Tuning a minibinder against KhpA

The target is the RNA-binding protein KhpA from Bacillota: MNEIVEYIAKVLVAKPEDVEVITEQNDGIVDIKLLVNSEDMGKVIGKQGKIANSIRSILKACAIKEQKKVNLVIDSK

The starting binder has 94 residues: SDDEVEELFQELVDFIYLFVHLYKIAKKRGDPEKRKLASRIFRKVLKTFKKLGKKIKDESSDQFKKMIRLAEKFLENGDDEDIEALIDFLDEVD

A model of the two together, with the target as the first chain:
Amino acid sequence: MNEIVEYIAKVLVAKPEDVEVITEQNDGIVDIKLLVNSEDMGKVIGKQGKIANSIRSILKACAIKEQKKVNLVIDSK
Amino acid sequence: SDDEVEELFQELVDFIYLFVHLYKIAKKRGDPEKRKLASRIFRKVLKTFKKLGKKIKDESSDQFKKMIRLAEKFLENGDDEDIEALIDFLDEVD
Repeated sequence: MNEIVEYIAKVLVAKPEDVEVITEQNDGIVDIKLLVNSEDMGKVIGKQGKIANSIRSILKACAIKEQKKVNLVIDSK
Repeated sequence: SDDEVEELFQELVDFIYLFVHLYKIAKKRGDPEKRKLASRIFRKVLKTFKKLGKKIKDESSDQFKKMIRLAEKFLENGDDEDIEALIDFLDEVD
């Protein structure tokens, strides 16, 4: 799951070297934090959050396959 | 279960929209490694949606199956007409 988020973010952003994904897993819940350069926040969130929601939809589909629940937080460095 | 089919269809629509966006970025940059990455993500996620869709036996899933077929055609051929077909379909279901 974190590999997919990292790959998507690196395609979206101008500074892929600043992309960092932090993953924590507790009791079948996977908490993913995507960190990007502050100038790239808009590119990952998208207009009205559409890109971020699309990323969440992909993660939801993957989490169902692994029988887990997933949360995504997008933040800047 | 009709609610579950509708939610899965909307998630697929969101995914296709994101993929078209990623593809356009990779194409404009002329970066073959980013294009390969975008294609790999698309194929992997599409396979997941296809498996989830097989658990749905509702006839209302016909649009879901059509979207899957259009996405698979793009992966096979990789031309701009296939991308435009995906965009046209996304506009239709909105």

The site is a largely helical face of the target, where hydrophobic residues such as Ile8, Ile51, Ile55 and Ile58 lie alongside Lys50, Lys60 and Lys65. The binder meets it with its first two helices. Every structure and binding change here is a computational prediction, not an observation. Each design alters the best design so far and is compared with it.

1. Problem: Binder Leu37, in the second helix, rests against target Tyr7 and Val11. Does p.Leu37Ile strengthen, weaken or preserve binding? Solution: It preserves it, by this estimate. Ile37 keeps only Tyr7, suggesting that the Val11 contact is dispensable. The starting binder stays.

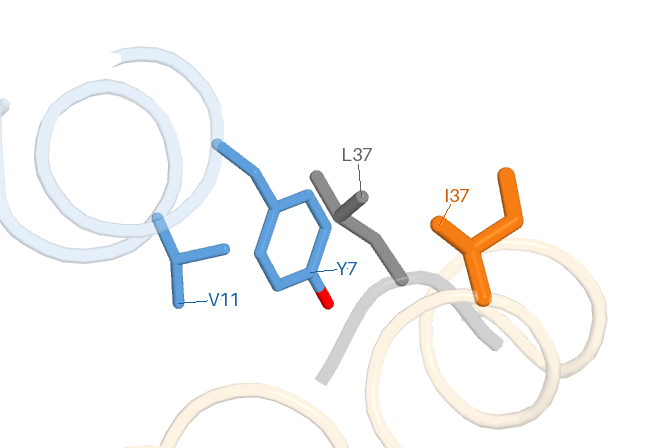
The p.Leu37Ile change beside target Tyr7 and Val11, with the old side chain gray, the new one orange and target residues blue. The close-ups each come from a single predicted structure, whose polar contacts are dashed; only those that persist from model to model count as bonds in the text.

2. Problem: In the binder's first helix, Asp14 hydrogen-bonds to target Ser54 and Ser57, and Leu18 nestles among target Ile8, Ile51, Ser54 and Ile55. Binder Ile41 touches target Tyr7 and Ile8. Do p.Asp14Ile, p.Leu18Asp and p.Ile41Val together gain or lose affinity? Solution: Predicted affinity falls, and no reliable complex emerges. Burying a charge among isoleucines is one plausible cause, and removing hydrogen bonds another.

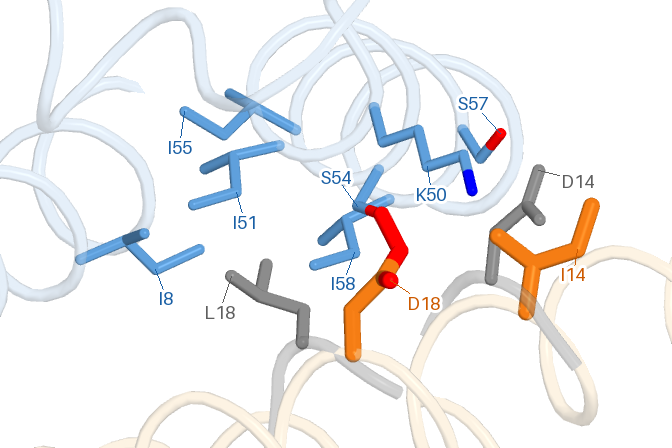
The p.Leu18Asp and p.Asp14Ile changes near target Ile8, Ile51, Ser54, Ile55 and Ser57.

3. Problem: Binder Leu37 touches target Tyr7 and Val11, binder Val45 touches target Ile58, and the binder's terminal Asp94 has no lasting partner. Would p.Leu37Thr, p.Val45Ile and p.Asp94Gln make a stronger or weaker binder? Solution: Much stronger, as modelled, and all three carry forward. Ile45 bridges target Ile4 and Ile58, Thr37 keeps Tyr7, and Gln94 grazes target Lys50. Binder Arg40 also gains a salt bridge to target Glu3. Fuller hydrophobic packing may help, though no change is isolated.

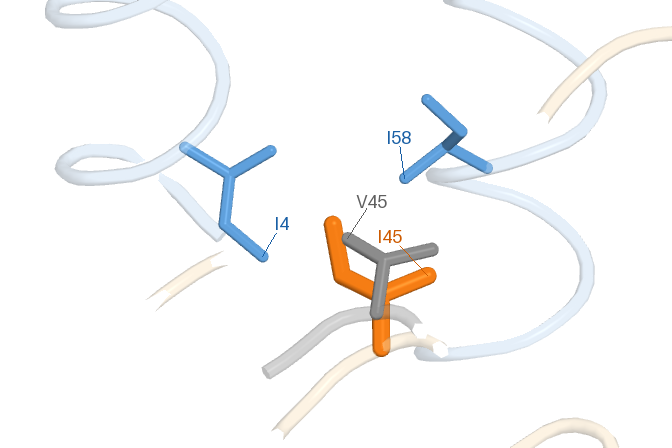
The p.Val45Ile change with target Ile4 and Ile58.

4. Problem: Binder Asp14 bonds to the target serines, binder Leu22 contacts target Ile8, Val11 and Leu12, and binder Ile45 spans target Ile4 and Ile58. How does a design with p.Asp14Phe, p.Leu22Met and p.Ile45Ala fare? Solution: It is predicted to fare far worse, with no dependable docking. Phenylalanine cannot replace aspartate's side-chain hydrogen bonding, and alanine probably leaves a gap.

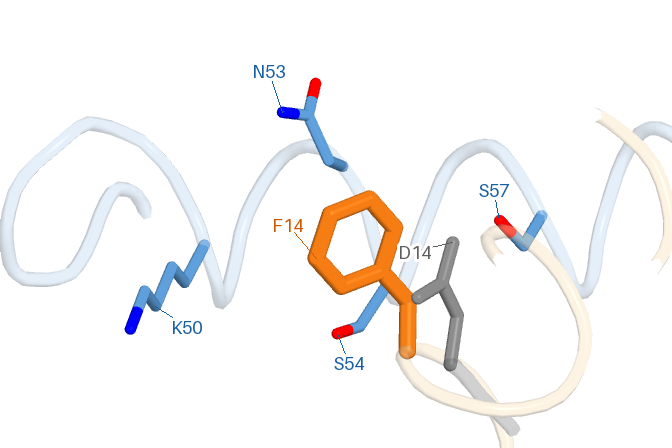
The p.Asp14Phe change near target Lys50, Asn53, Ser54 and Ser57.

5. Problem: Binder Glu11 lies against target Ser57 and pairs with target Lys60, while binder Tyr17 leans on target Lys50 and binder Gln94 grazes it. What do p.Glu11Leu, p.Tyr17Pro and p.Gln94Met do to binding? Solution: They weaken it greatly, by this estimate, leaving the binder's placement uncertain. A mid-helix proline is a natural suspect, since it interrupts backbone hydrogen bonding.

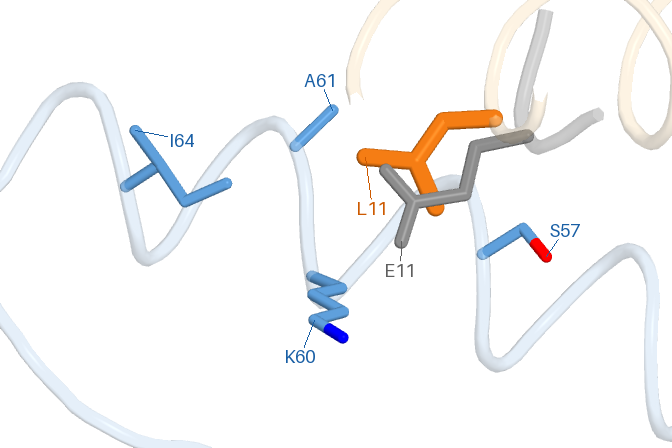
The p.Glu11Leu change near target Ser57, Lys60, Ala61 and Ile64.

6. Problem: Binder Phe15 sits against target Ile58. Does p.Phe15Pro gain or lose affinity? Solution: It loses predicted affinity. Pro15 touches target Ser57 and Ile58, but binder Asp14 loses its hydrogen bond to Ser57 and binder Glu11 packs less well, suggesting a distorted helix.

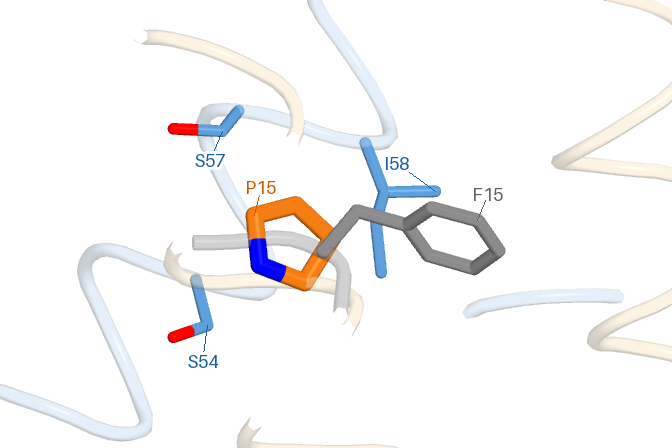
The p.Phe15Pro change with target Ser54, Ser57 and Ile58.

7. Problem: Binder Tyr17 leans on target Lys50. Would p.Tyr17Leu make a stronger or weaker binder? Solution: Weaker, in the model. Leu17 finds no stable partner, and binder Leu18 loses target Ile51. Leucine probably lacks the reach to lie along the lysine.

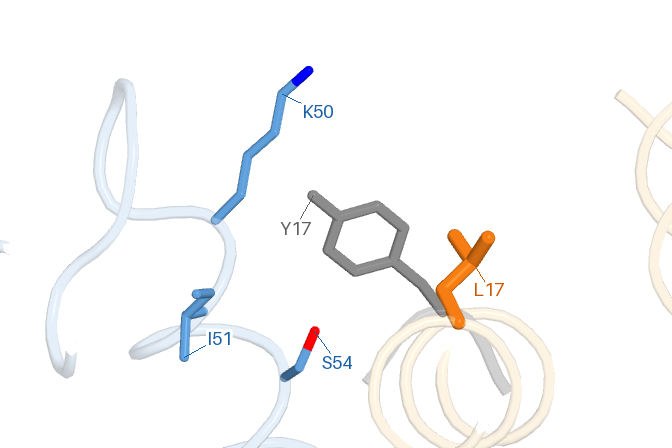
The p.Tyr17Leu change near target Lys50, Ile51 and Ser54.

8. Problem: Binder Glu7 forms a salt bridge with target Lys60, and binder Phe15 contacts target Ile58. How does the pair p.Glu7Leu and p.Phe15Tyr fare? Solution: Far worse, by prediction, without a trustworthy bound structure. The lost charge pair, a hydroxyl in a greasy spot, or both could be responsible.

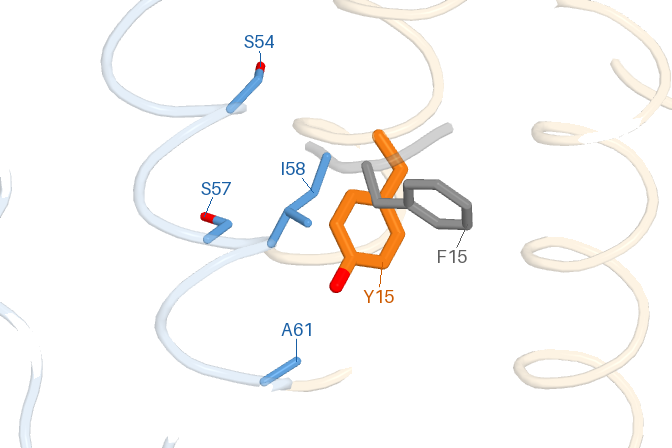
The p.Phe15Tyr change near target Ser54, Ser57, Ile58 and Ala61.

9. Problem: Binder Asp14 bonds to target Ser54 and Ser57, binder Ile25 touches target Val11, and binder Phe42 brushes target Tyr7. Do p.Asp14Gly, p.Ile25Leu and p.Phe42Met strengthen, weaken or preserve binding? Solution: They weaken it sharply, by this estimate. Gly14 keeps only the backbone hydrogen bond to Ser54, Leu25 moves to target Leu12, and Met42 has no steady partner. Binder Glu11 also loses target Lys60, so the first helix may have shifted.

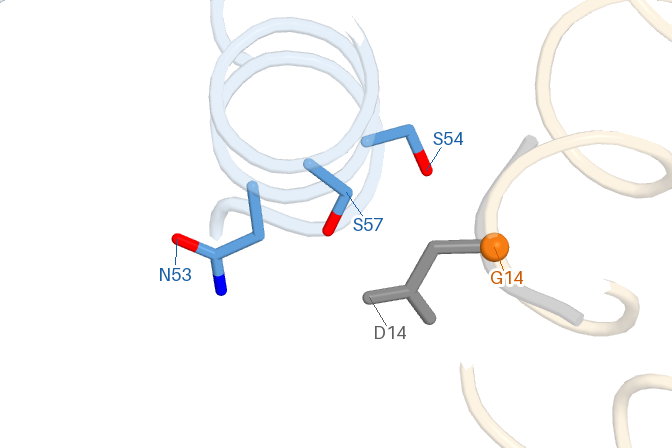
The p.Asp14Gly change near target Asn53, Ser54 and Ser57.

10. Problem: Binder Ile41 lies against target Glu3 and Tyr7. Does p.Ile41Met gain or lose affinity? Solution: It gains predicted affinity and carries forward. Met41 contacts target Ile4 and Tyr7, although binder Arg40 loses its salt bridge to Glu3. The flexible side chain seems to reach a better hydrophobic partner.

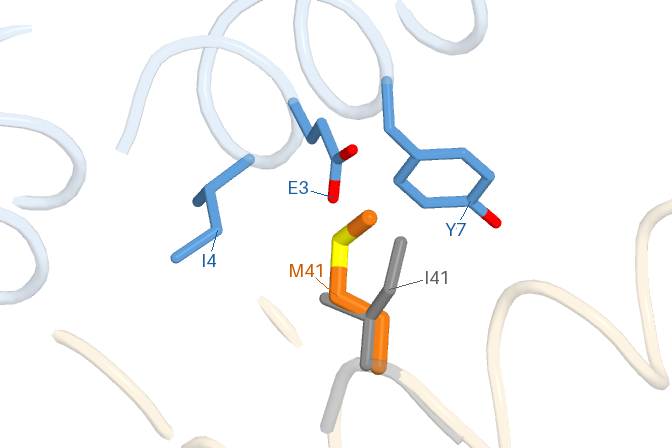
The p.Ile41Met change with target Glu3, Ile4 and Tyr7.

11. Problem: Binder Glu7 pairs with target Lys60. Would p.Glu7Lys make a stronger or weaker binder? Solution: Weaker, as computed. Lys7 makes no lasting contact, probably because the charge reversal turns attraction into repulsion.

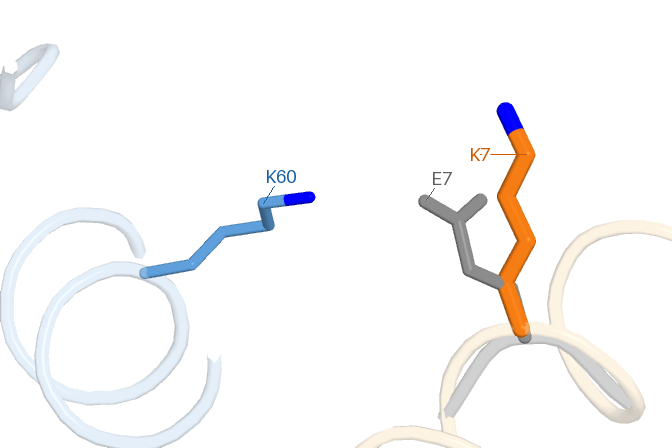
The p.Glu7Lys change with target Lys60.

12. Problem: Binder Asp14 holds the target serines, binder Phe15 meets target Ile58, and binder Lys34 skims target Tyr7. How do p.Asp14Glu, p.Phe15Trp and p.Lys34Leu fare together? Solution: They are predicted to fare far worse, and the binder finds no convincing position. Two neighboring side chains grow at once, which may crowd the interface.

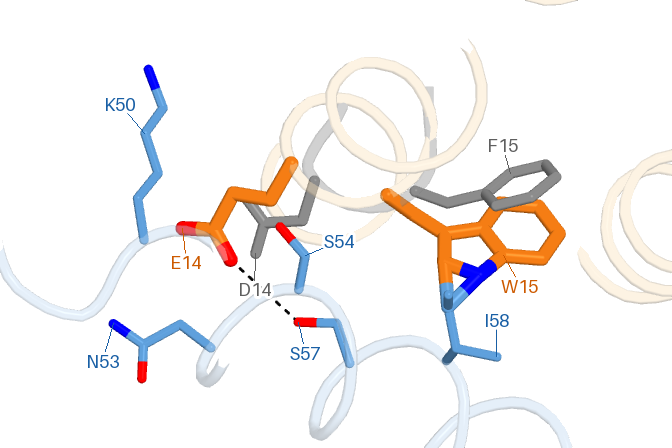
The p.Asp14Glu and p.Phe15Trp changes near target Ser54, Ser57 and Ile58.

13. Problem: Binder Leu18 sits among target Ile8, Ile51, Ser54 and Ile55. What does p.Leu18Ile do to binding? Solution: It weakens it, by this estimate. Ile18 misses Ile55, and binder Arg29 loses a hydrogen bond to the backbone of target Val13. Branching closer to the backbone apparently fits this pocket less well.

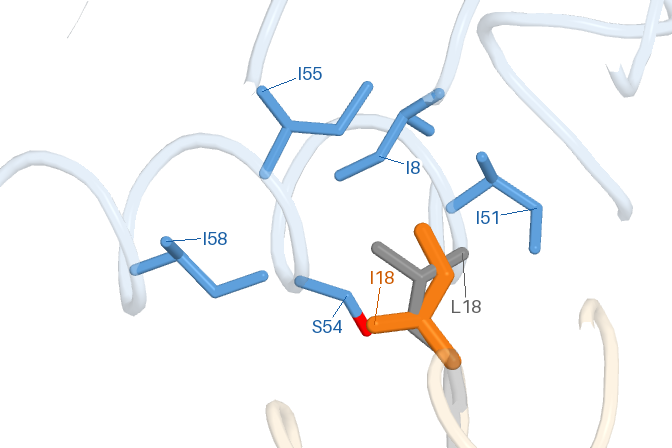
The p.Leu18Ile change among target Ile8, Ile51, Ser54, Ile55 and Ile58.

14. Problem: Binder Phe49, in the second helix, covers target Ala61. Does p.Phe49Trp gain or lose affinity? Solution: It loses a great deal of predicted affinity, and no credible complex forms. The larger ring probably has too little room.

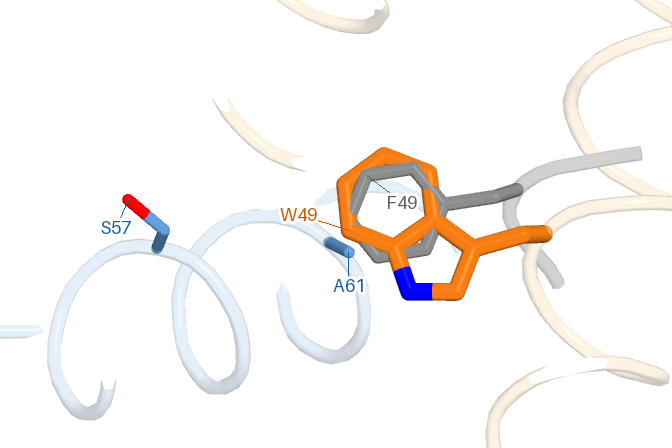
The p.Phe49Trp change near target Ser57 and Ala61.

15. Problem: Binder Glu11 touches target Ser57 and pairs with target Lys60, while binder Lys51 sits near the similarly charged target Lys65. Would p.Glu11Met and p.Lys51Asp make a stronger or weaker binder? Solution: Stronger, as modelled, and both carry forward. Met11 gives up the salt bridge but lies across target Ser57, Lys60 and Ala61, while Asp51 forms a salt bridge with Lys65. Either added packing or relieved repulsion could explain the gain.

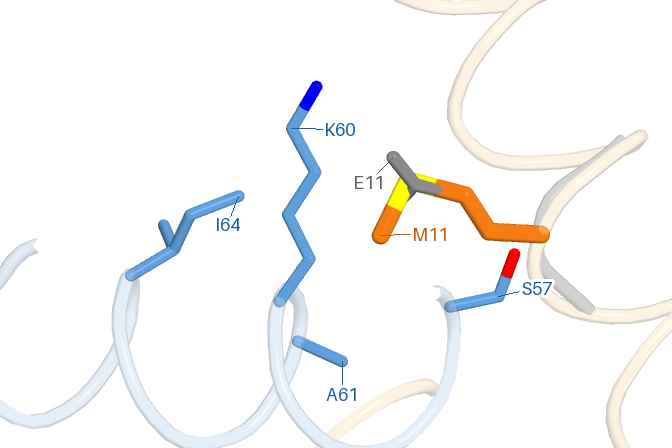
The p.Glu11Met change with target Ser57, Lys60, Ala61 and Ile64.

16. Problem: Binder Tyr17, Ala38 and Phe49 touch target Lys50, Tyr7 and Ala61, respectively. How does a design with p.Tyr17Met, p.Ala38Gln and p.Phe49Tyr fare? Solution: Far worse, by prediction. All three keep their partners, and Gln38 and Tyr49 add hydrogen bonds to target Tyr7 and the target Ser57 backbone. However, binder Leu18 loses target Ile51 and Ile55, so the new bonds may come at the expense of central packing.

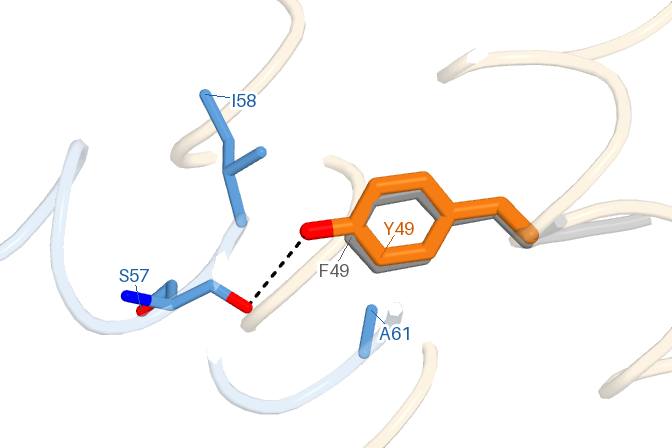
The p.Phe49Tyr change with target Ser57, Ile58 and Ala61.

17. Problem: Binder Gln94 grazes target Lys50. Does p.Gln94Arg strengthen, weaken or preserve binding? Solution: It weakens it, by this estimate. Arg94 brings a positive charge close to the lysine, and the two likely repel.

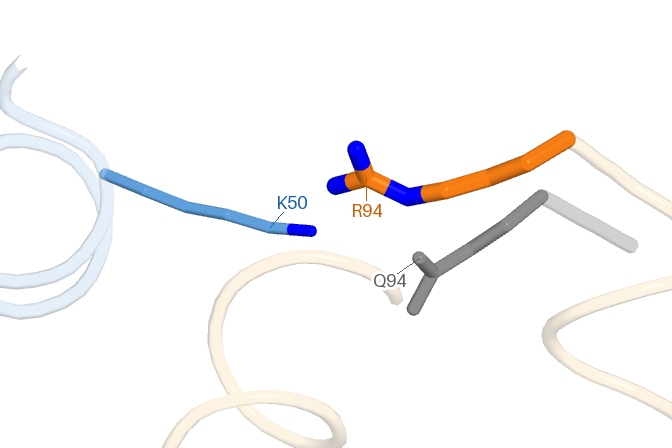
The p.Gln94Arg change with target Lys50.

18. Problem: Binder Gly78 and Asp79 lie in a loop with no regular target contact. Do p.Gly78Lys and p.Asp79Lys gain or lose affinity? Solution: Neither; predicted affinity is about the same, and they are not kept. Both lysines stay clear of the target, presumably too distant to matter.

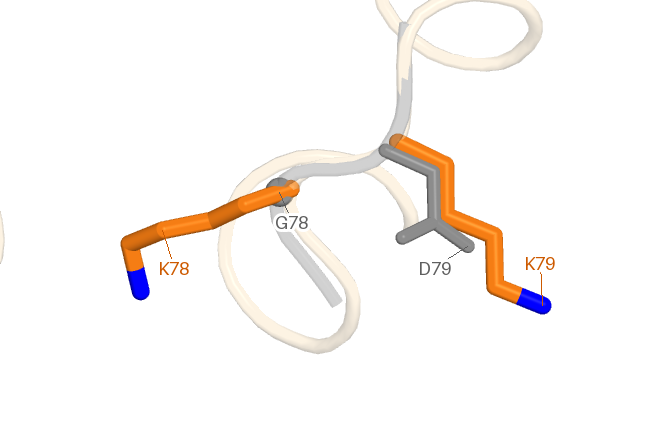
The p.Gly78Lys and p.Asp79Lys changes, with no target residue near enough to draw.

19. Problem: Binder Leu18 touches target Ile8, Ile51, Ser54 and Ile55, and binder Ile45 spans target Ile4 and Ile58. Would p.Leu18Ile with p.Ile45Thr make a stronger or weaker binder? Solution: Weaker, as computed. Ile18 again misses Ile55, while Thr45 keeps both partners. Since p.Leu18Ile is unfavorable alone, threonine's share is unclear.

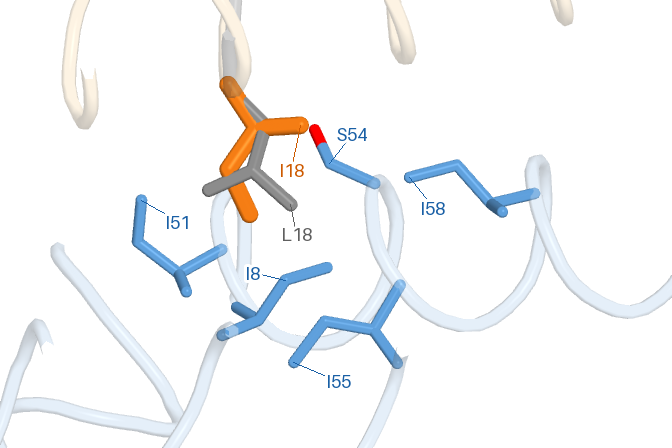
The p.Leu18Ile change near target Ile8, Ile51, Ser54, Ile55 and Ile58.

The best overall is design 15, carrying p.Glu11Met, p.Leu37Thr, p.Ile41Met, p.Val45Ile, p.Lys51Asp and p.Asp94Gln. Its modelled interface is confident, and it is predicted to bind far better than the starting binder.

Its sequence is: SDDEVEELFQMLVDFIYLFVHLYKIAKKRGDPEKRKTASRMFRKILKTFKDLGKKIKDESSDQFKKMIRLAEKFLENGDDEDIEALIDFLDEVQ

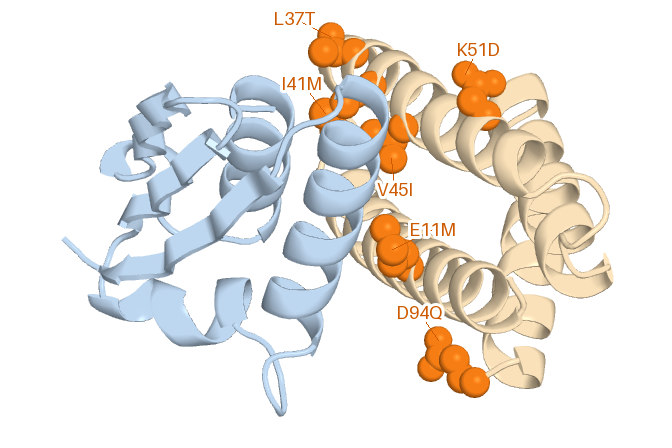
The final complex, with the target pale blue, the binder pale orange and side chains that differ from the start as orange spheres.

What does KhpA want from a binder? The predictions favor closely fitted hydrophobic side chains: Leu18 in the pocket formed by target Ile8, Ile51 and Ile55, Phe15 on target Ile58, Phe49 on target Ala61, and Met41 and Ile45 reaching target Ile4. They also favor binder Tyr17 along target Lys50 and binder Asp14 at the target serines, although Asp14 is only ever replaced alongside other changes.

Around that core, the predictions favor acids facing lysines: binder Glu7 opposite target Lys60 and, as part of a paired change with Met11, binder Asp51 opposite target Lys65. Binder position 37 and the loop at 78 and 79 appear tolerant. The predictions argue against positive charges near the target's lysines, prolines in the first helix, larger rings at binder positions 15 and 49, and polar contacts gained at the cost of packing around binder Leu18.